User: The target is a histidine phosphatase family protein from Bacteroidota: MKELTILRHAKSNRPYGVEDINRPLSAEGIERIKKVSHNKDDFFVDADVIISSPAKRALHTAMIMMSELDLPQEKLIIERNLYTFSGFNVIDFVYALRDHWNKVVIVGHNPAFIELINHFSDTGIDHLRTSGLAKISFDKDQWSEINKGQIILGQKINYH

The starting design is a 63-residue minibinder: MSDEEDEKALEETEAEIRRLWPLYKKALKAGSPSWLPIFDRLRELFIFLADNIPEGLNYADRQ

Computed backbone of the complex, before any changes:
Amino acid sequence: MKELTILRHAKSNRPYGVEDINRPLSAEGIERIKKVSHNKDDFFVDADVIISSPAKRALHTAMIMMSELDLPQEKLIIERNLYTFSGFNVIDFVYALRDHWNKVVIVGHNPAFIELINHFSDTGIDHLRTSGLAKISFDKDQWSEINKGQIILGQKINYH
Amino acid sequence: MSDEEDEKALEETEAEIRRLWPLYKKALKAGSPSWLPIFDRLRELFIFLADNIPEGLNYADRQ
Repeated sequence: MKELTILRHAKSNRPYGVEDINRPLSAEGIERIKKVSHNKDDFFVDADVIISSPAKRALHTAMIMMSELDLPQEKLIIERNLYTFSGFNVIDFVYALRDHWNKVVIVGHNPAFIELINHFSDTGIDHLRTSGLAKISFDKDQWSEINKGQIILGQKINYH
Repeated sequence: MSDEEDEKALEETEAEIRRLWPLYKKALKAGSPSWLPIFDRLRELFIFLADNIPEGLNYADRQ
């Protein structure tokens, strides 16, 4: 059994002269991910590993969530391949996940994450908000063998 | 020599993360503006681990 939790980074700013990878979270984004973390704690608390894009907005989102839920920092790693906007790249990353990890949280970016969700489920979403999340469960023992899974969305799709 | 320097740098990085993480959490909970420079330093340290951990010796593997 494999479970993939997908968390899009919280709302961010684009201050003048700041490179994309270094864009900070907004005050609104910080406040919202704190609330999401508590309201959706069951999406995160049993994770074997939490894997974040190196982007400041993604890592900060992950660290706020972990702090609110008192998760041990040893579960957090950065993966440069999650700093991607391509569904193909993030889908390949998921197939290559280590099999001793059964419950994985990834924190990253759209549209890669929309494409990932639609690849591994039958939901067909066209929108995933900042701090939006989904969990996909697979009846497989290896990440390389996963296909379509059972999805639970953290927010209702009809709430744009 | 080079391998020995790499292992020491990784151990020092892991030790500094362990030292800073509770300070970050305390500052964040207290609403102290000091959480920001602590976060920035932690990010540098986590990126250093990502760039320098040999395949198969993952930090999150609970070494």

Where does it sit on the target?

Model: Every structure and binding outcome here is computed, not measured. Two binder helices cover a largely nonpolar patch around target L59, M63, L76 and I78, using W21 and Y24 from the first helix and F39, L42 and F46 from the second. Salt bridges to target K56, D70 and R80 border this patch. The binder's tail, a loop, runs past target E74, I77, R98 and W101.

User: Take the best design so far as the reference for each trial. What does the replacement N58T do?

Model: It is predicted to improve binding and enters the reference. Both asparagine and threonine at this tail position rest against target I77 and W101, but threonine's methyl group probably suits those nonpolar neighbours better than an amide does. Binder I47 also gains contact with target I78.

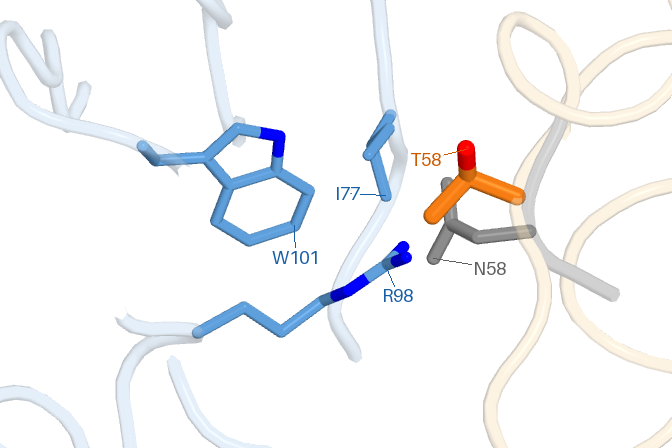
N58T beside target I77, R98 and W101, with the old side chain gray, the new one orange and target residues blue. Only one of the repeated predictions is pictured each time, with dashes for its possible hydrogen bonds; the text goes by what most predictions agree on, which may be fewer bonds.

User: What about T58G with D61L?

Model: Predicted binding is reduced, so the reference stands. Glycine has no side chain to meet target I77 and W101, and leucine cannot keep the aspartate's salt bridge to target R98. Binder I47 and Y59 also lose touch with target I78 and Q73, respectively. Either replacement could be responsible.

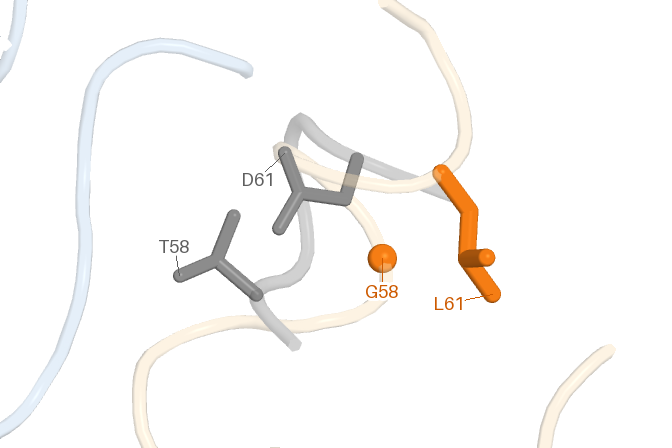
T58G and D61L, with the old binder laid onto the new pose and no target residue near enough to draw.

User: How does R18K fare?

Model: Predicted binding is unchanged, and R18 stays. Arginine and lysine alike only graze target Q73 from the first helix, so swapping one positive side chain for another alters little at the interface.

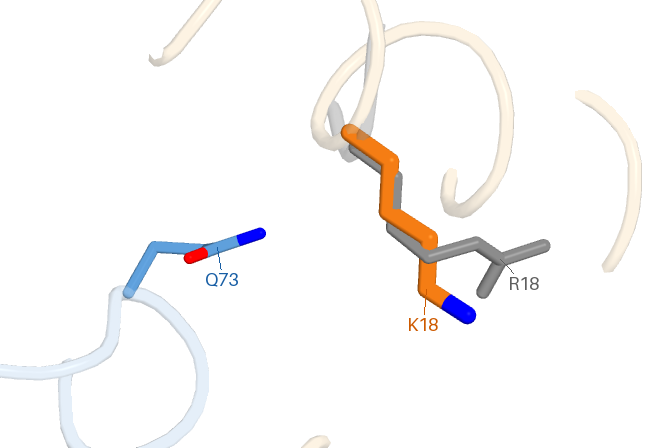
R18K near target Q73.

User: And D51H?

Model: It performs on a par with the reference in silico and is not kept. The aspartate, on the second helix, forms a salt bridge with target R80. Histidine instead lies against that arginine and hydrogen-bonds to it, which suggests that a negative charge is dispensable here.

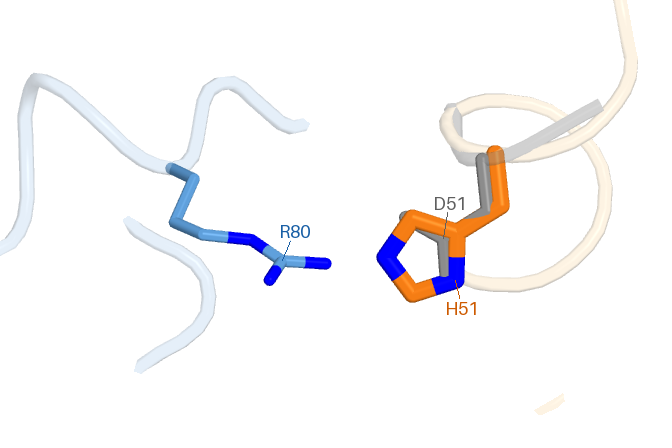
D51H beside target R80.

User: What happens when R43E reverses a charge?

Model: Predicted binding stays about the same, so R43 remains. From the second helix, arginine hydrogen-bonds to target N22 and the backbone of I21 and P54, while leaning on K56 and L59. Glutamate gives up those hydrogen bonds, keeps the contact with target L59 and forms a salt bridge with K56. The new charge pair may offset the loss.

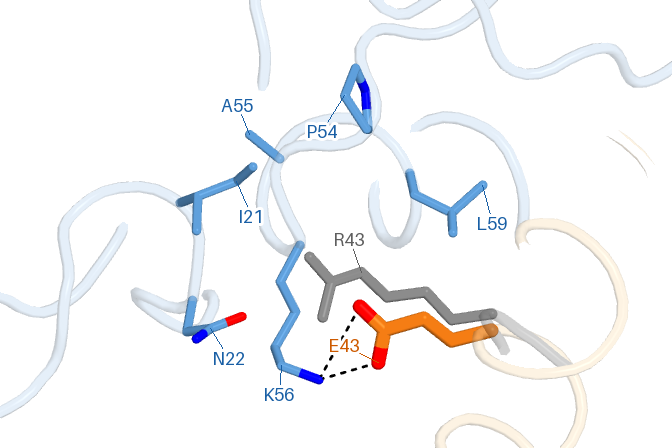
R43E among target I21, N22, P54, A55, K56 and L59.

User: What comes of pairing L28Y with Y59F?

Model: This trial leaves predicted binding unchanged, and neither replacement is kept. On the first helix, tyrosine meets target K34 and I64 as leucine does. In the tail, phenylalanine preserves the ring's contacts with target Q73 and E74. Binder W35 loses contact with target I30, but both altered positions keep their partners.

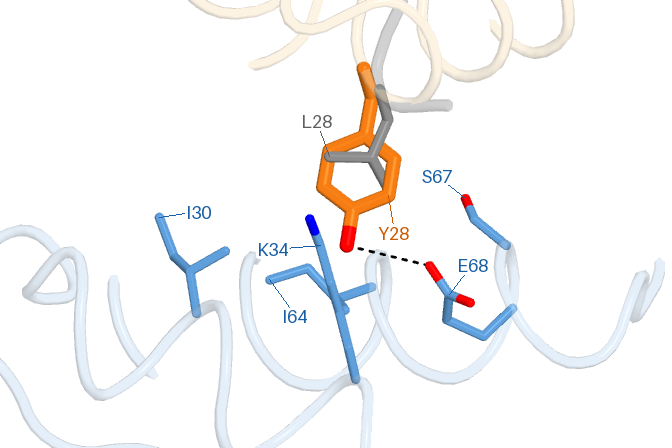
L28Y with target I30, K34, I64, S67 and E68.

User: How about Q63I, at the binder's C-terminus?

Model: It underperforms the reference in silico and is dropped. Both side chains touch target E74, while binder I47 loses its contact with target I78. A polar glutamine may suit a chain end beside an acidic residue better than isoleucine does, though the local contacts do not explain the result.

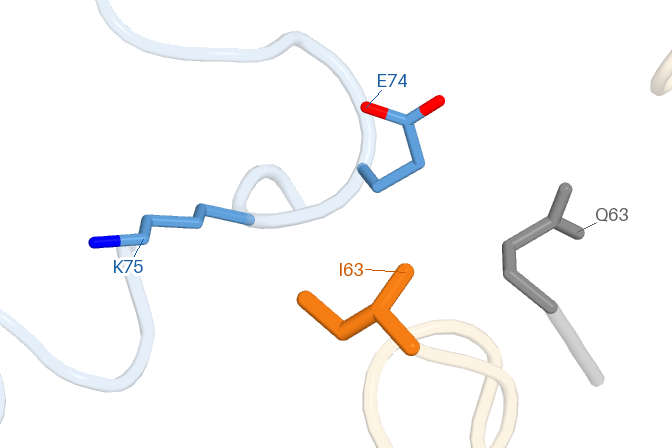
Q63I near target E74 and K75, with the old binder laid onto the new pose.

User: What does T58Q do?

Model: It is predicted to impair binding, so T58 stays. Threonine sits against target I77 and W101, whereas glutamine only brushes I77. Nearby, binder E55 gains a salt bridge to target R98 but approaches the like-charged target E79. Binder A60 gains a backbone hydrogen bond to target W101, and binder Y59 leaves target Q73. The longer polar side chain seems to fit this spot less well.

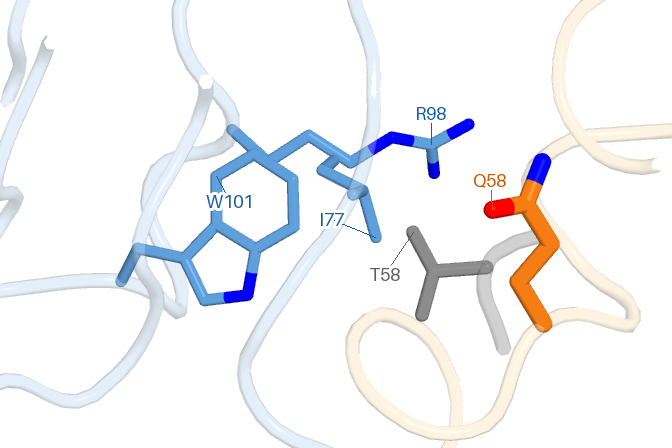
T58Q with target I77, R98 and W101.

User: And the replacement D40E?

Model: There is no appreciable change in predicted binding, and D40 is retained. Either acid reaches from the second helix to form a salt bridge with target K56, so the extra length appears to add little. Binder R43 also comes close to that lysine's like charge.

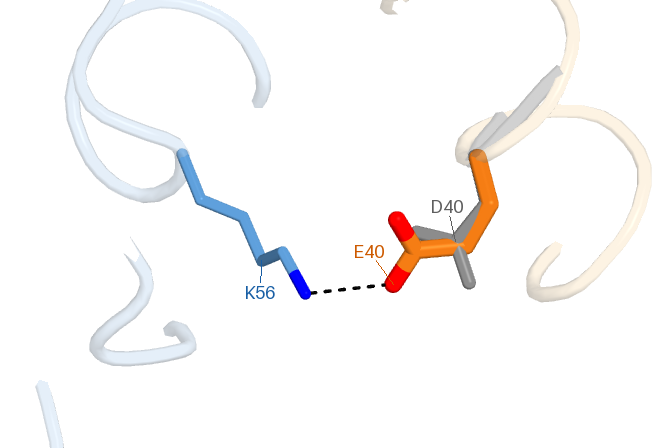
D40E beside target K56.

User: What is the outcome of Y59E?

Model: It is predicted to diminish binding and is set aside. The tyrosine in the tail lies along target Q73 and E74, while glutamate scarcely reaches E74. Losing the broad ring and placing one acid near another are both plausible causes. The contact between binder I47 and target I78 disappears too.

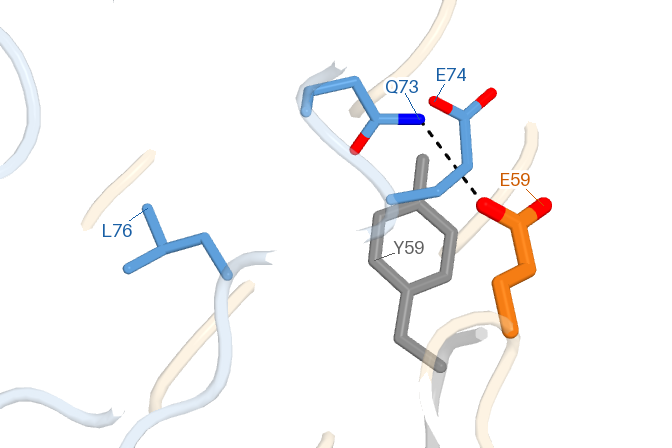
Y59E with target Q73, E74 and L76.

User: How do Y24F and F46Y do together?

Model: The pair outperforms the reference in silico, and both are carried forward. On the first helix, phenylalanine keeps the contact with target M63 without a hydroxyl. On the second, tyrosine keeps a ring against target L76 and I78 and adds a hydrogen bond to the backbone of Q73. Each ring may now better match its surroundings, but this trial cannot divide the credit.

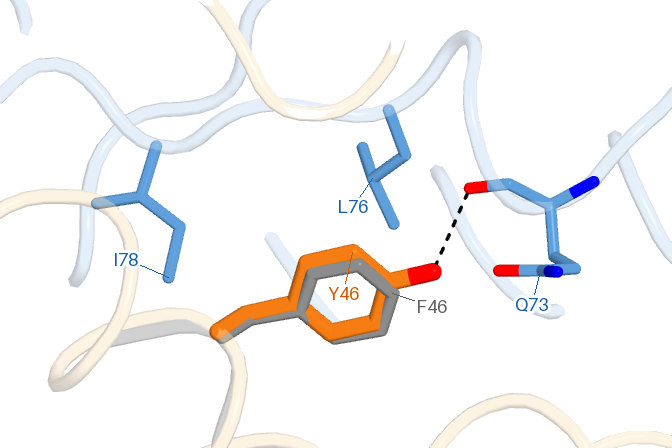
F46Y beside target Q73, L76 and I78.

User: What about D51V?

Model: Predicted binding holds level with the new reference, which keeps D51. Valine loses the salt bridge to target R80 and makes no lasting contact of its own. Together with D51H, this suggests that the bridge contributes little, as is common for charge pairs that compete with water.

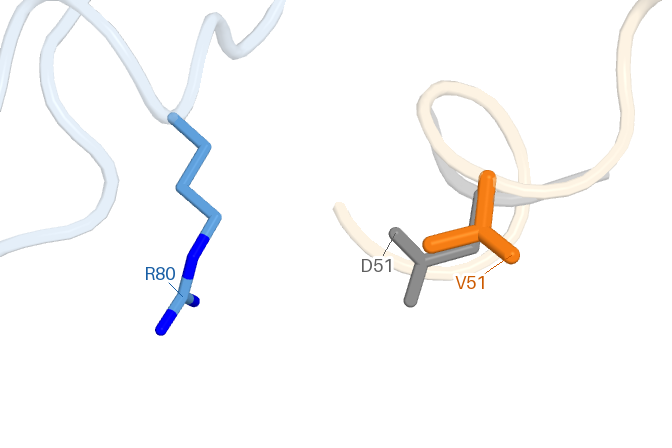
D51V near target R80.

User: And W35M combined with Q63R?

Model: The combination roughly matches the reference in silico and is not adopted. On the second helix, tryptophan touches target I30 and H60, and methionine only H60. In the tail, arginine loses glutamine's contact with target E74, as does binder A60. Elsewhere, binder W21 trades target L76 for S67, while binder F24 and I47 gain target H60 and P54, respectively. The replacements could both be neutral, or could cancel out.

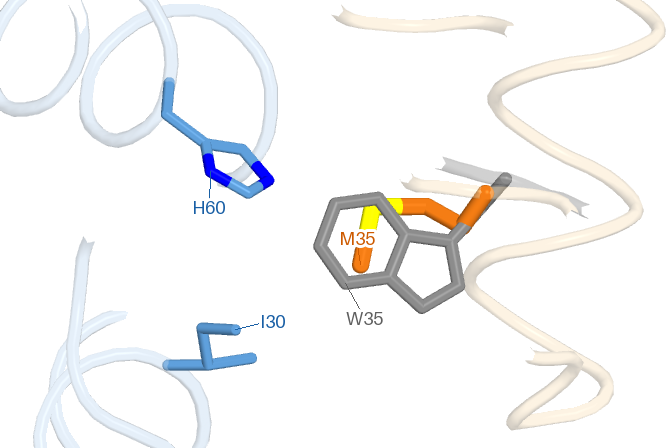
W35M with target I30 and H60.

User: What do R43A and Y59R do?

Model: Together they are predicted to impair binding, so neither is kept. Alanine loses the arginine's hydrogen bonds to target N22 and P54 and its contact with K56, and hardly reaches L59. In the tail, the new arginine hydrogen-bonds to target Q73, as tyrosine does in this reference, and adds bonds to the backbone of Q73 and L76. However, binder A60 and Q63 let go of target E74, and binder W21 of target L76. The added bonds apparently fail to cover the losses, and neither replacement can be singled out.

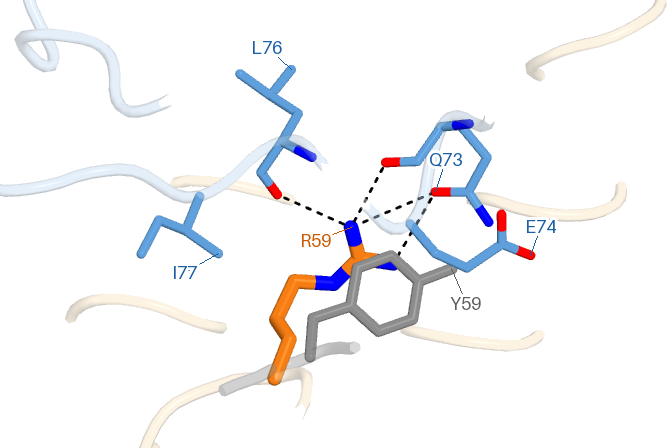
Y59R among target Q73, E74, L76 and I77.

User: How does the trial of F39Q and T58E turn out?

Model: Predicted binding is reduced, and the reference stands. Binder F39, central on the second helix, contacts target K56, L59, H60 and M63. Glutamine hydrogen-bonds to target H60 and still meets M63, but loses K56 and L59. In the tail, glutamate keeps target W101 and trades I77 for a salt bridge with R98. Both replacements exchange nonpolar contact for polar bonds, which may not repay the cost of shedding water.

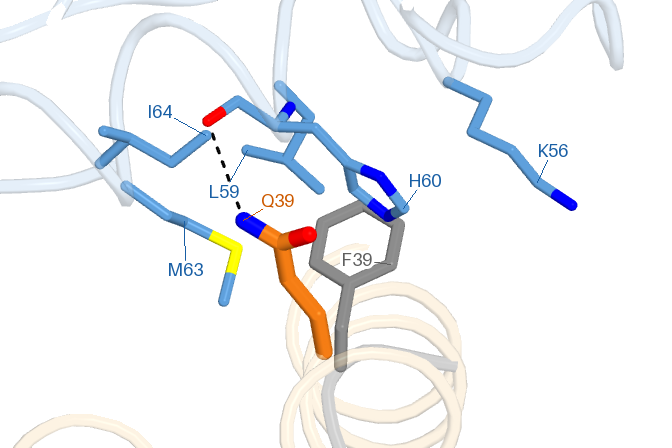
F39Q with target K56, L59, H60, M63 and I64.

User: What does W35M do alone?

Model: It is predicted to boost binding and joins the reference. Methionine again keeps target H60 and gives up I30, while binder F24 gains contacts with target H60 and S67. A slimmer, flexible side chain may let the neighbouring helix settle closer. The result also suggests that Q63R masks this benefit in the earlier pairing.

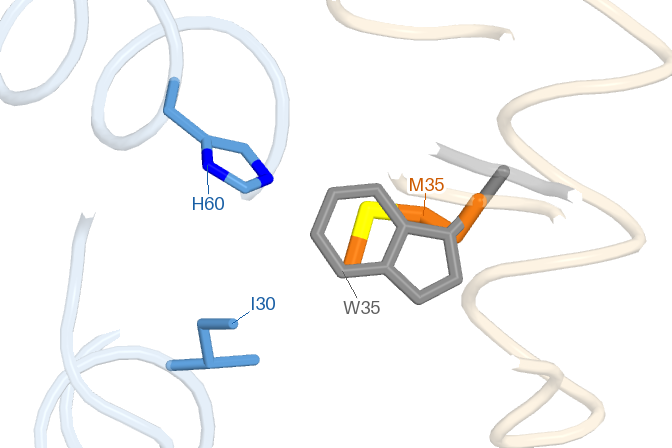
W35M beside target I30 and H60.

User: What about W21Y with A60R?

Model: This variant underperforms in silico and is not retained. Binder W21 spans target M63, M66, Q73 and L76. The smaller tyrosine loses target M66 and L76, though it hydrogen-bonds to the backbone of L71. In the tail, arginine still touches target E74 but lacks alanine's backbone-to-backbone hydrogen bond with it. Binder T58 also loses target W101, and binder Y59 its bond to target Q73, so the cost could arise in the helix, the tail or both.

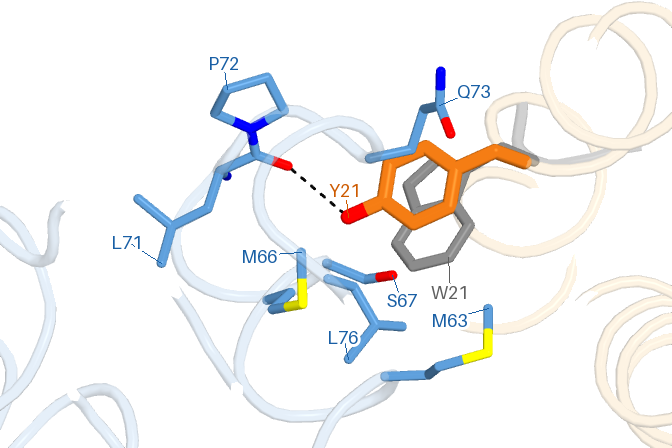
W21Y among target M63, M66, S67, L71, P72, Q73 and L76.

User: And W21V with T58R?

Model: These replacements are predicted to diminish binding, and neither is carried forward. Of the tryptophan's partners, valine reaches only target Q73. Arginine forms a salt bridge with target E79 but abandons threonine's contacts with I77 and W101. The hydrogen bonds from binder G56 to target R98 and from binder Y59 to target Q73 also go. Lost nonpolar contact at either position is a plausible cause.

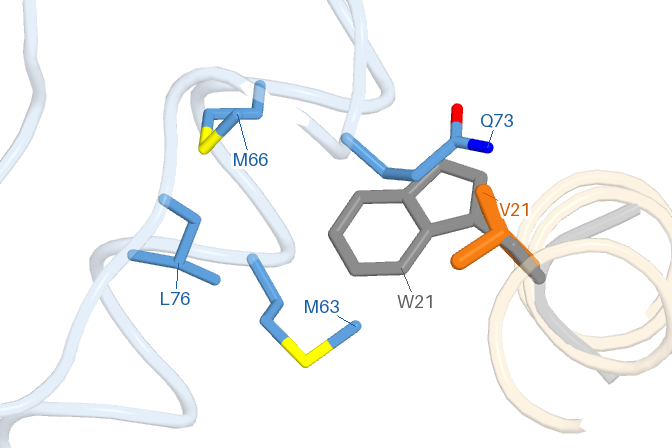
W21V with target M63, M66, Q73 and L76.

User: Which design is best overall?

Model: The one carrying Y24F, W35M, F46Y and N58T. It far outperforms the starting design in silico, and its interface is predicted with confidence.

Its sequence is: MSDEEDEKALEETEAEIRRLWPLFKKALKAGSPSMLPIFDRLRELYIFLADNIPEGLTYADRQ

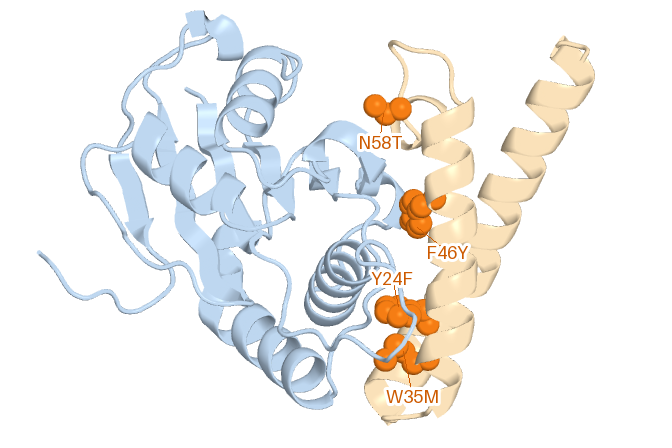
The whole final complex, with the target pale blue, the binder pale orange and side chains that differ from the start as orange spheres.

User: What does this target want from a binder?

Model: The predictions favor an aromatic core, with binder W21 and F39 covering the patch around target L59, M63 and M66. Variants that shrink either ring underperform, although each also carries a tail replacement. Binder F24 and Y46 are favored as a pair, placing a plain ring on target M63 and a hydrogen-bonding ring by Q73, L76 and I78. At binder position 35, flexible methionine is preferred to bulky tryptophan.

In the binder's tail, the predictions favor compact threonine at 58 against target I77 and W101, an aromatic ring at binder position 59 along target Q73 and E74, and glutamine at the C-terminus. Binder positions 18, 40, 43 and 51 tolerate the single replacements tried there.

The changes to avoid, on these predictions, are a long polar side chain at binder position 58, an acid at 59, isoleucine at 63, and giving up broad nonpolar contact for a new hydrogen bond or salt bridge.